Reading a nanobody's interface with a NIPSNAP protein, edit by edit

The starting design is a nanobody that sits with its CDR2 and CDR3 loops against a NIPSNAP domain-containing protein from Lactobacillaceae. All structures and outcomes here are computed predictions, and none comes from an experiment.

The target, possibly one domain of a longer protein: MKQLRIYTLKDQAAAHEYLENHWTKHLVSLPKFGIHVEKVFGENNPSGNCRVFALVSSSQDNLHELNAKYMQSDAFKDDMQGFDMTKIVSVEDVDLFPGENISNLF

The starting nanobody: EVQLVESGGGLVQPGGSLTLSCAASGSAISDYGIAWYRQAPGKKRELVAGISEGGNTNYMDSVKGRFTISRDNAKNSVYLQMNSLRAEDTAVYYCAAKEWEPSFTQYWGQGTLVTVSS

Folding the sequences together gives this model.
């Protein structure tokens, strides 16, 4: 199971804070809940809001349930300590299918 | 879980002032970060101001120095003081309560209309 998570932050400063101070902690905590983080990156050259993108996966077919358990945990509370949640404008999750046919174009 | 009702919108002249209120019920507002958003006709909803559980504030650039967000947990309310109003501030204003658990969730009020016109 693969998922793209899209976090819309109020501006680039908020996105950098989220990436550097909090996503670094998520990288340690999420695997303990069965969630593998493949890549995280921030939007370049935003005109206002700035997005953070996280590509995640699990061998299990219940990524939304796994994430809900993480977000109810003390680990999540510790990971987000000091971050002003009002800087997060929206959160979207996009379920992904693998691009196997693209990699087999020979 | 938390329910929000905005009030205080109305018609005001340019340079005037309004105070918007966001009253919470069903939960203590002290448990939430609160943000004010606005949406003008034909535009996307934009974040105006936020106040964290701990009282830290943030503002969009165009309202800094004119708008002040505050919270009164004893009255279970959050306020937006809007001064030096301009025609561009005309919008429906919404408050939103932000919750992290079990998933990131926002609870929205129904909105209050602010019209800045001569």

Residues are numbered sequentially along each chain, not by an antibody scheme. In CDR3, the binder's W100 rests on the target's helical F76, M80 and M85, and its F104 covers target M85, I88, S90 and V91. Binder E101 and P102 lean on target Q72, with E101 also forming a salt bridge to target K77. Binder K98 lies along target M85 and T86 and hydrogen-bonds to the target backbone at I88, as binder Q106 does at V89.

In CDR2, S52 meets target D84, while N58 lies against target K10 and hydrogen-bonds to target D84 and T86. The framework's L47 touches target V89. Each trial makes one edit to the incumbent, the best nanobody so far.

What happens when W100I puts a branched aliphatic side chain in CDR3? Predicted affinity falls steeply, and the starting design stays. Tryptophan spans target F76, M80 and M85, whereas the isoleucine variant cannot be placed reliably on the target. Isoleucine is hydrophobic too, so the missing quality may be the breadth of a flat ring.

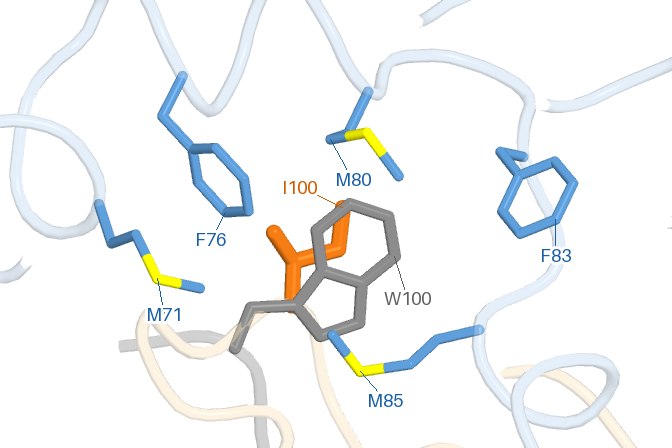
W100I beside target M71, F76, M80, F83 and M85, with the old side chain gray, the new one orange and target residues blue. The close-ups each come from a single predicted structure, whose polar contacts are dashed; the description keeps to bonds found in a majority of the models.

How does the shorter polar side chain of N56S fare in CDR2? It is predicted to boost binding, and this variant becomes the incumbent. Asparagine and serine both only graze target D84. Elsewhere, binder W100 loses its contact with target M80 and now lies against F76, M85, I88 and V91. These contacts do not explain the gain.

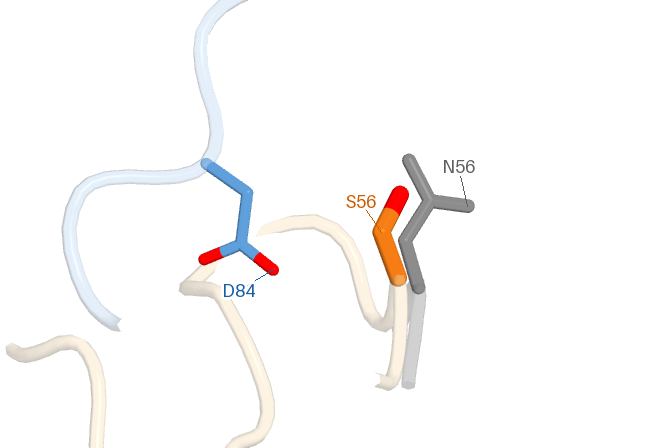
N56S next to target D84.

Does it matter if I51N makes a hydrophobic CDR2 residue polar? The edit is predicted to destabilize the complex severely and is dropped. Isoleucine has only marginal contact with target T86, yet with asparagine no dependable binding mode emerges. This position usually faces a nanobody's core, so an amide may undermine the support beneath CDR2.

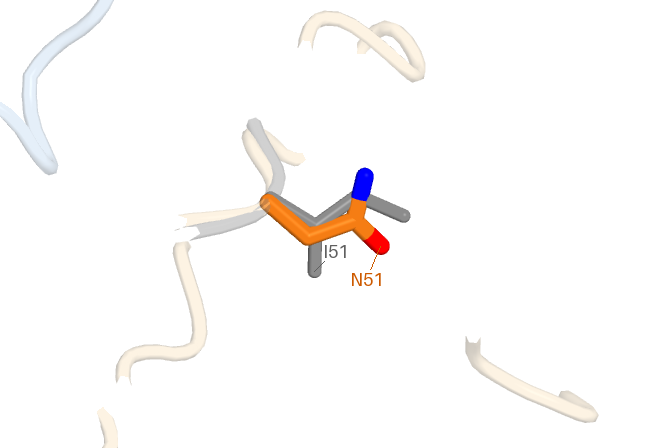
I51N in the binder, with no target residue near enough to draw.

What comes of W100F, which gives CDR3 a smaller aromatic ring? Predicted affinity is about the same, so the incumbent keeps tryptophan. Phenylalanine holds on to target M85 and I88 but gives up F76 and V91. Meanwhile, binder E101 picks up target M71 and binder P102 picks up target A68, which may offset the loss.

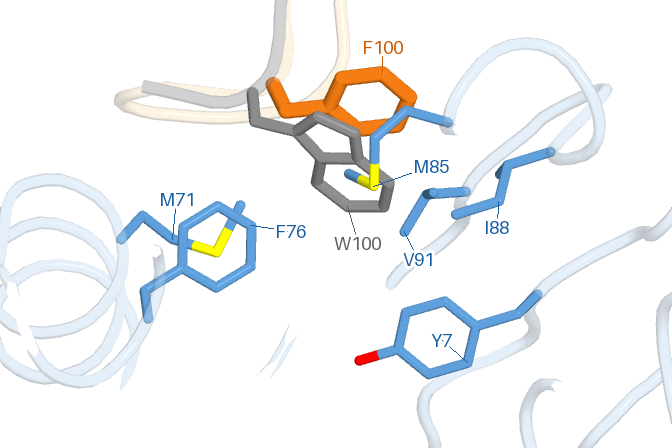
W100F among target Y7, M71, F76, M85, I88 and V91.

Suppose G50Y adds a ring at the start of CDR2: what follows? Binding is predicted to diminish greatly, and glycine stays. Glycine just brushes target T86, and the tyrosine variant has no convincing placement. There is probably too little room for a ring where the two proteins approach each other.

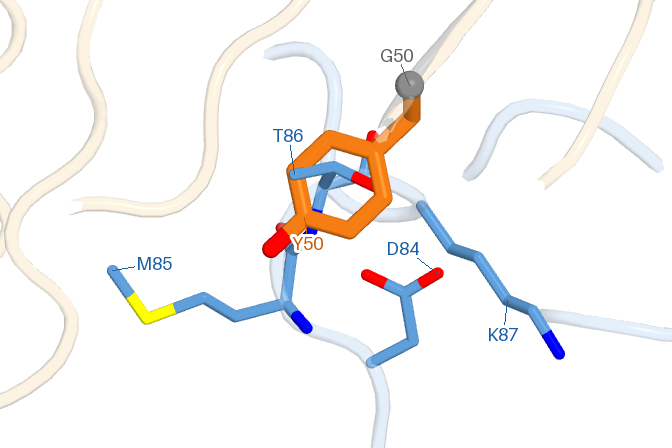
G50Y with target D84, M85, T86 and K87.

How does S56H, an imidazole in place of a hydroxyl in CDR2, compare? Predicted affinity drops sharply, so serine is retained. Serine sits at the fringe of target D84, while histidine leaves the docking uncertain. With serine ahead of asparagine and histidine far behind, the position seems to prefer a small side chain.

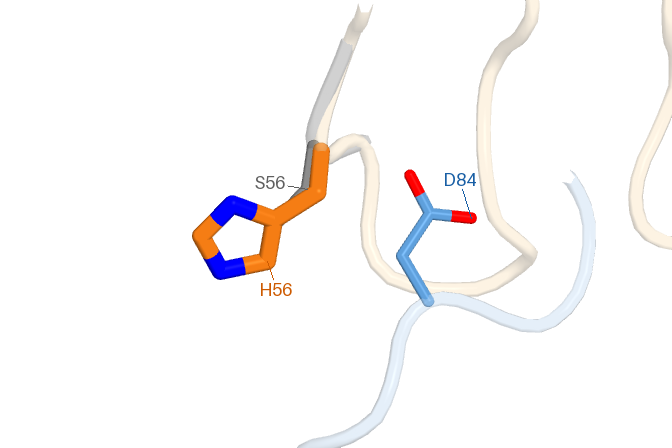
S56H near target D84.

What does an acid do in CDR3 when the edit is W100E? It is predicted to destabilize the complex badly, and the incumbent stands. Tryptophan's contacts with target F76, M85, I88 and V91 give way to no trustworthy arrangement. A carboxylate would likely pay heavily to shed its water against such nonpolar residues.

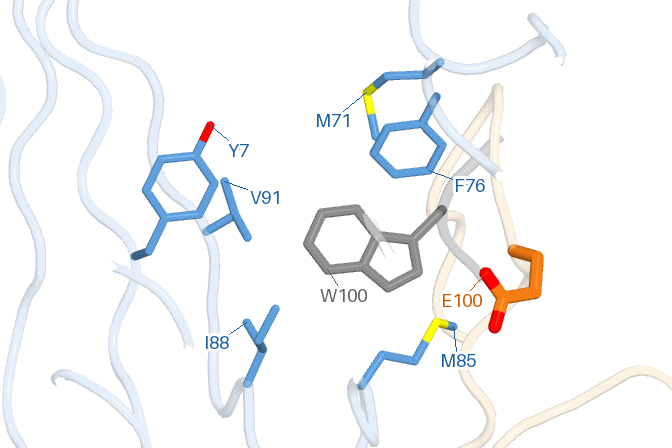
W100E among target Y7, M71, F76, M85, I88 and V91.

And if S52R brings a long, positive side chain into CDR2? A large fall in predicted affinity rules the edit out. In the incumbent, serine lightly touches target D84 and T86. Arginine could in principle pair with that aspartate, but the variant finds no well-defined fit, suggesting that its bulk outweighs any attraction.

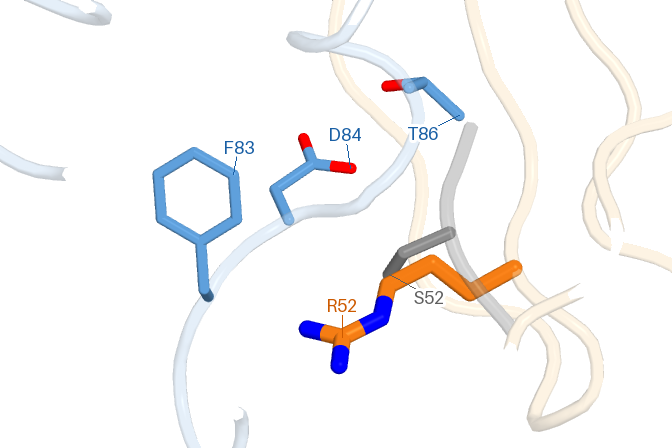
S52R beside target F83, D84 and T86.

How does CDR3 respond when P102N exchanges proline for an amide? The edit is predicted to diminish binding severely and is set aside. Proline rests against target Q72, whereas the asparagine variant cannot be positioned with confidence. Because proline restricts the backbone, it may hold the turn between binder W100 and F104 in shape.

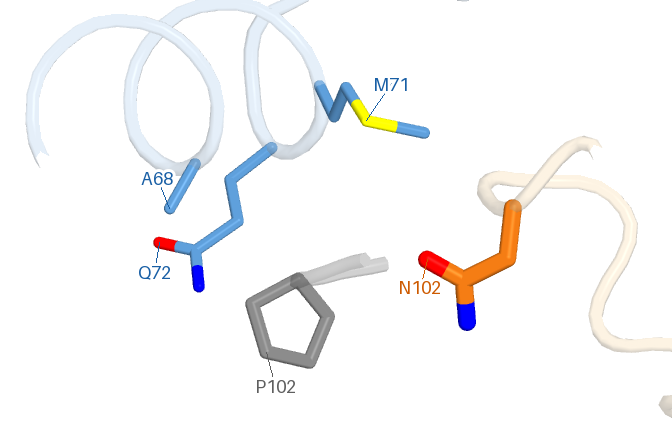
P102N with target A68, M71 and Q72.

What does W100I do now that the binder carries S56? Predicted affinity again falls a long way, and tryptophan remains. Here the ring lies on target F76, M85, I88 and V91, and isoleucine once more yields no reliable complex. The preference holds with either asparagine or serine at binder position 56.

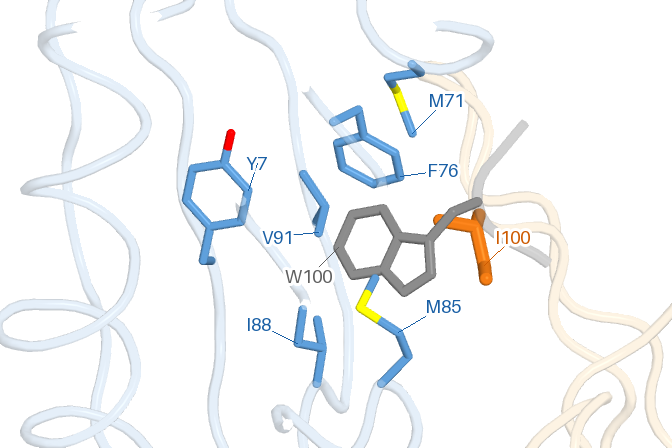
W100I among target Y7, M71, F76, M85, I88 and V91.

Where does W100L land, given that leucine branches farther from the backbone than isoleucine? It is predicted to destabilize the complex strongly, leaving the incumbent in place. No credible docking replaces tryptophan's hold on target F76, M85, I88 and V91. Since only phenylalanine has matched tryptophan, an aromatic face appears to matter beyond hydrophobicity alone.

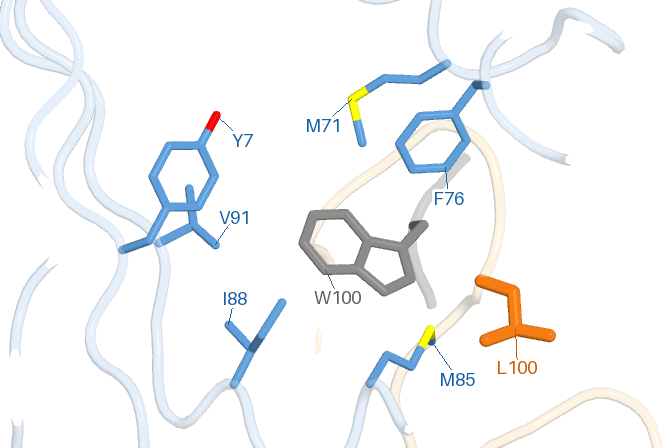
W100L against target Y7, M71, F76, M85, I88 and V91.

What about the compact side chain that P102S places in CDR3? Predicted binding is greatly diminished, so proline is kept. Proline meets target Q72, but the serine variant has no settled orientation on the target. Two different polar replacements now fare alike, consistent with a role for proline's rigid ring.

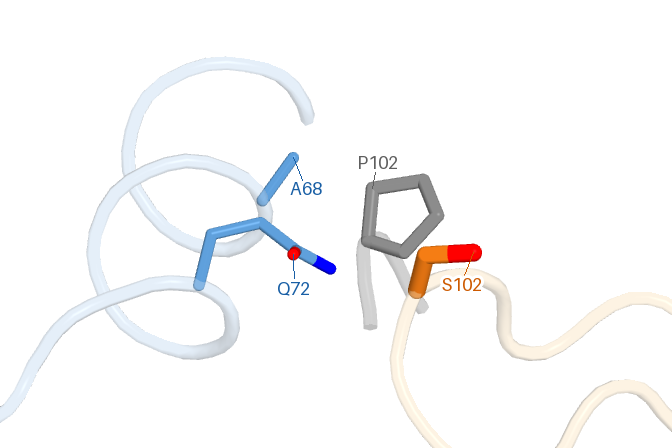
P102S beside target A68 and Q72.

What is the effect of reversing a CDR3 charge with E99K? The edit is predicted to stabilize the complex and joins N56S in the incumbent. Glutamate has no persistent target contact, and lysine only skims target M85. Nearby, however, binder W100 regains target M80 and binder F104 regains target M85. The benefit may be indirect, with the loop seating its aromatic residues better.

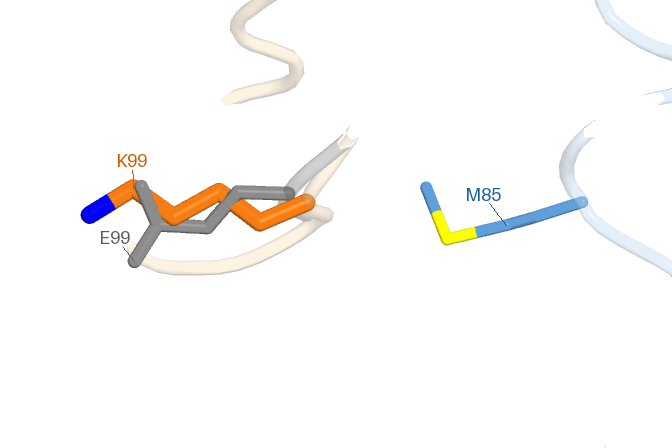
E99K next to target M85.

How does G50H do, with a smaller ring than tyrosine at this CDR2 position? Predicted affinity plunges, and the edit is discarded. Glycine's faint contact with target T86 is replaced by an unresolved binding mode. Both rings probably crowd the site, although small replacements remain untested.

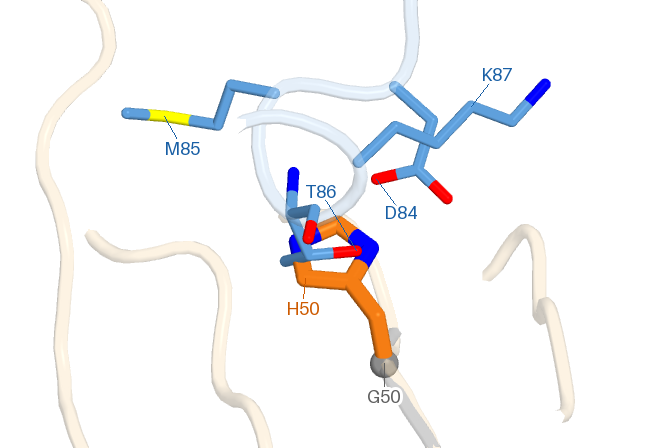
G50H with target D84, M85, T86 and K87.

What changes when G33N adds a side chain in CDR1? The complex is predicted to be much less stable, so glycine stays. It lies just within reach of target M85 and T86, and the asparagine variant cannot be docked dependably. The amide may intrude on the target or disturb the neighboring binder loops.

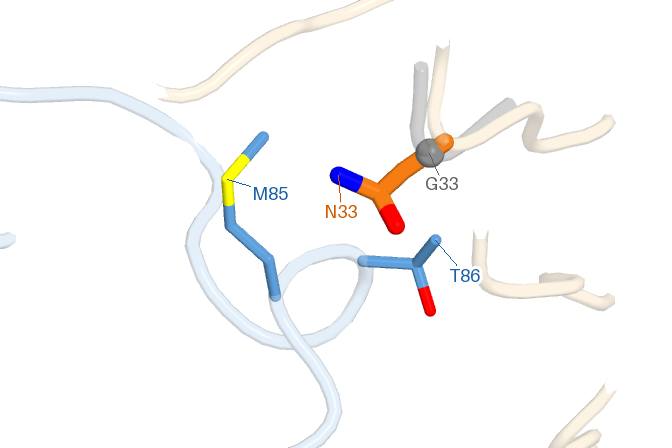
G33N near target M85 and T86.

And when E101G takes a side chain away from CDR3? Predicted affinity rises, and the edit is carried forward with N56S and E99K. In the preceding incumbent, glutamate leans on target Q72 without the starting design's salt bridge to target K77. Glycine makes only glancing contact with target M71 and Q72. Less contact does not itself explain a gain, but glycine may relieve crowding or let the loop bend more easily.

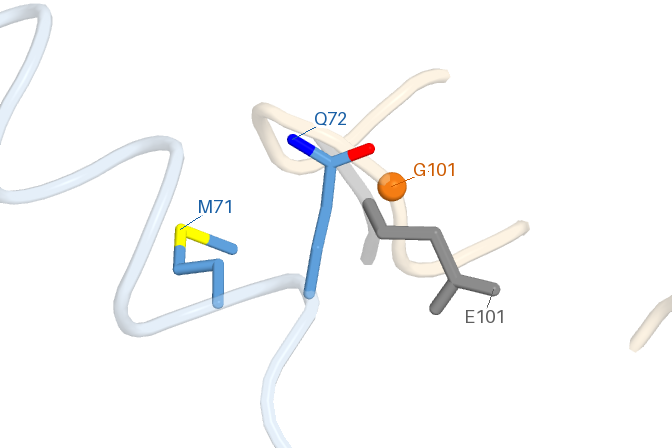
E101G beside target M71 and Q72.

Does trading an aromatic ring for a positive charge with Y59R, in CDR2, make a difference? Predicted binding is essentially unchanged, and the incumbent keeps tyrosine. Either residue scarcely reaches target K10, which suggests a peripheral position that contributes little.

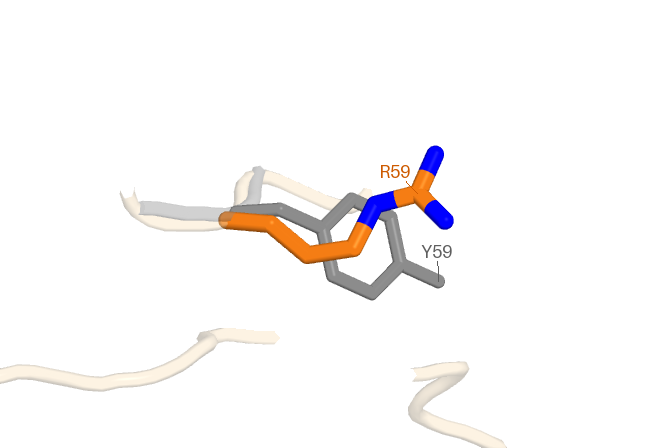
Y59R in the binder, with no target residue near enough to draw.

What results when G101F gives CDR3 another aromatic residue? It is predicted to diminish binding sharply, and glycine is retained. Where glycine grazes target M71 and Q72, phenylalanine presses on both and on target F76 and K77 as well. The added contacts do not account for the loss. Crowding or loop strain might, and would fit glycine's advantage over glutamate too.

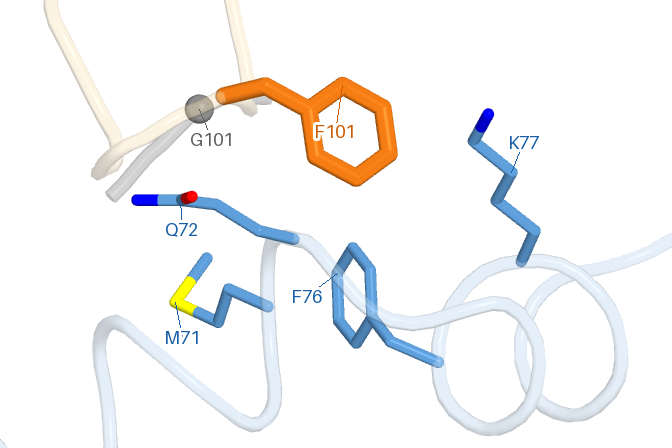
G101F among target M71, Q72, F76 and K77.

How does the broad indole of P102W fare in CDR3? Predicted affinity falls far below the incumbent's, so proline stays. Tryptophan keeps the contact with target Q72 and adds target A68, but binder K98 comes away from target M85 and binder F104 from target S90. As with asparagine and serine, replacing proline plausibly alters the loop shape on which its neighbors depend.

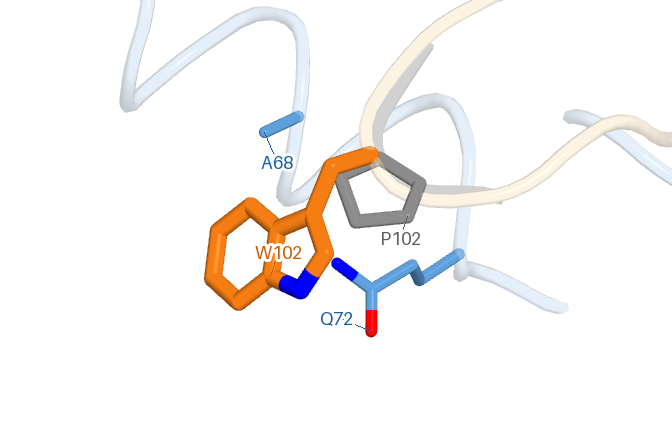
P102W beside target A68 and Q72.

The best design overall carries N56S, E99K and E101G. Its predicted binding ranks far above that of the start, and its interface is modelled with confidence.

Its sequence: EVQLVESGGGLVQPGGSLTLSCAASGSAISDYGIAWYRQAPGKKRELVAGISEGGSTNYMDSVKGRFTISRDNAKNSVYLQMNSLRAEDTAVYYCAAKKWGPSFTQYWGQGTLVTVSS

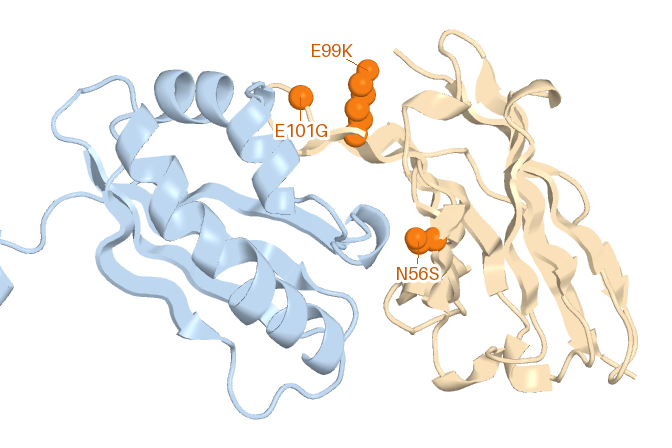
The whole final complex, with the target pale blue, the binder pale orange and the side chains that differ from the start as orange spheres.

Against this target, the predictions favor aromatic CDR3 residues on the hydrophobic surface. Binder W100 covers target M71, F76, M80, M85 and I88, and binder F104 covers target M85, I88, S90 and V91. Phenylalanine does about as well as tryptophan at position 100 in the one background tried, while isoleucine, leucine and glutamate do far worse.

Polar contacts frame that patch. Binder K98 hydrogen-bonds to the target backbone at T86 and I88, binder Q106 to the backbone at V89, and binder N58 to target D84 and T86. These binder residues, like F104, are never edited, so their importance is inferred from the modelled structure alone.

Around them, the predictions favor a binder with proline at 102, glycine at 101, lysine over glutamate at 99, hydrophobic isoleucine at 51, serine at 52 and 56, and glycine at 33 and 50. They argue against replacing the proline, making position 51 polar, or putting bulky side chains at those serines and glycines, even where a larger residue would touch more of the target.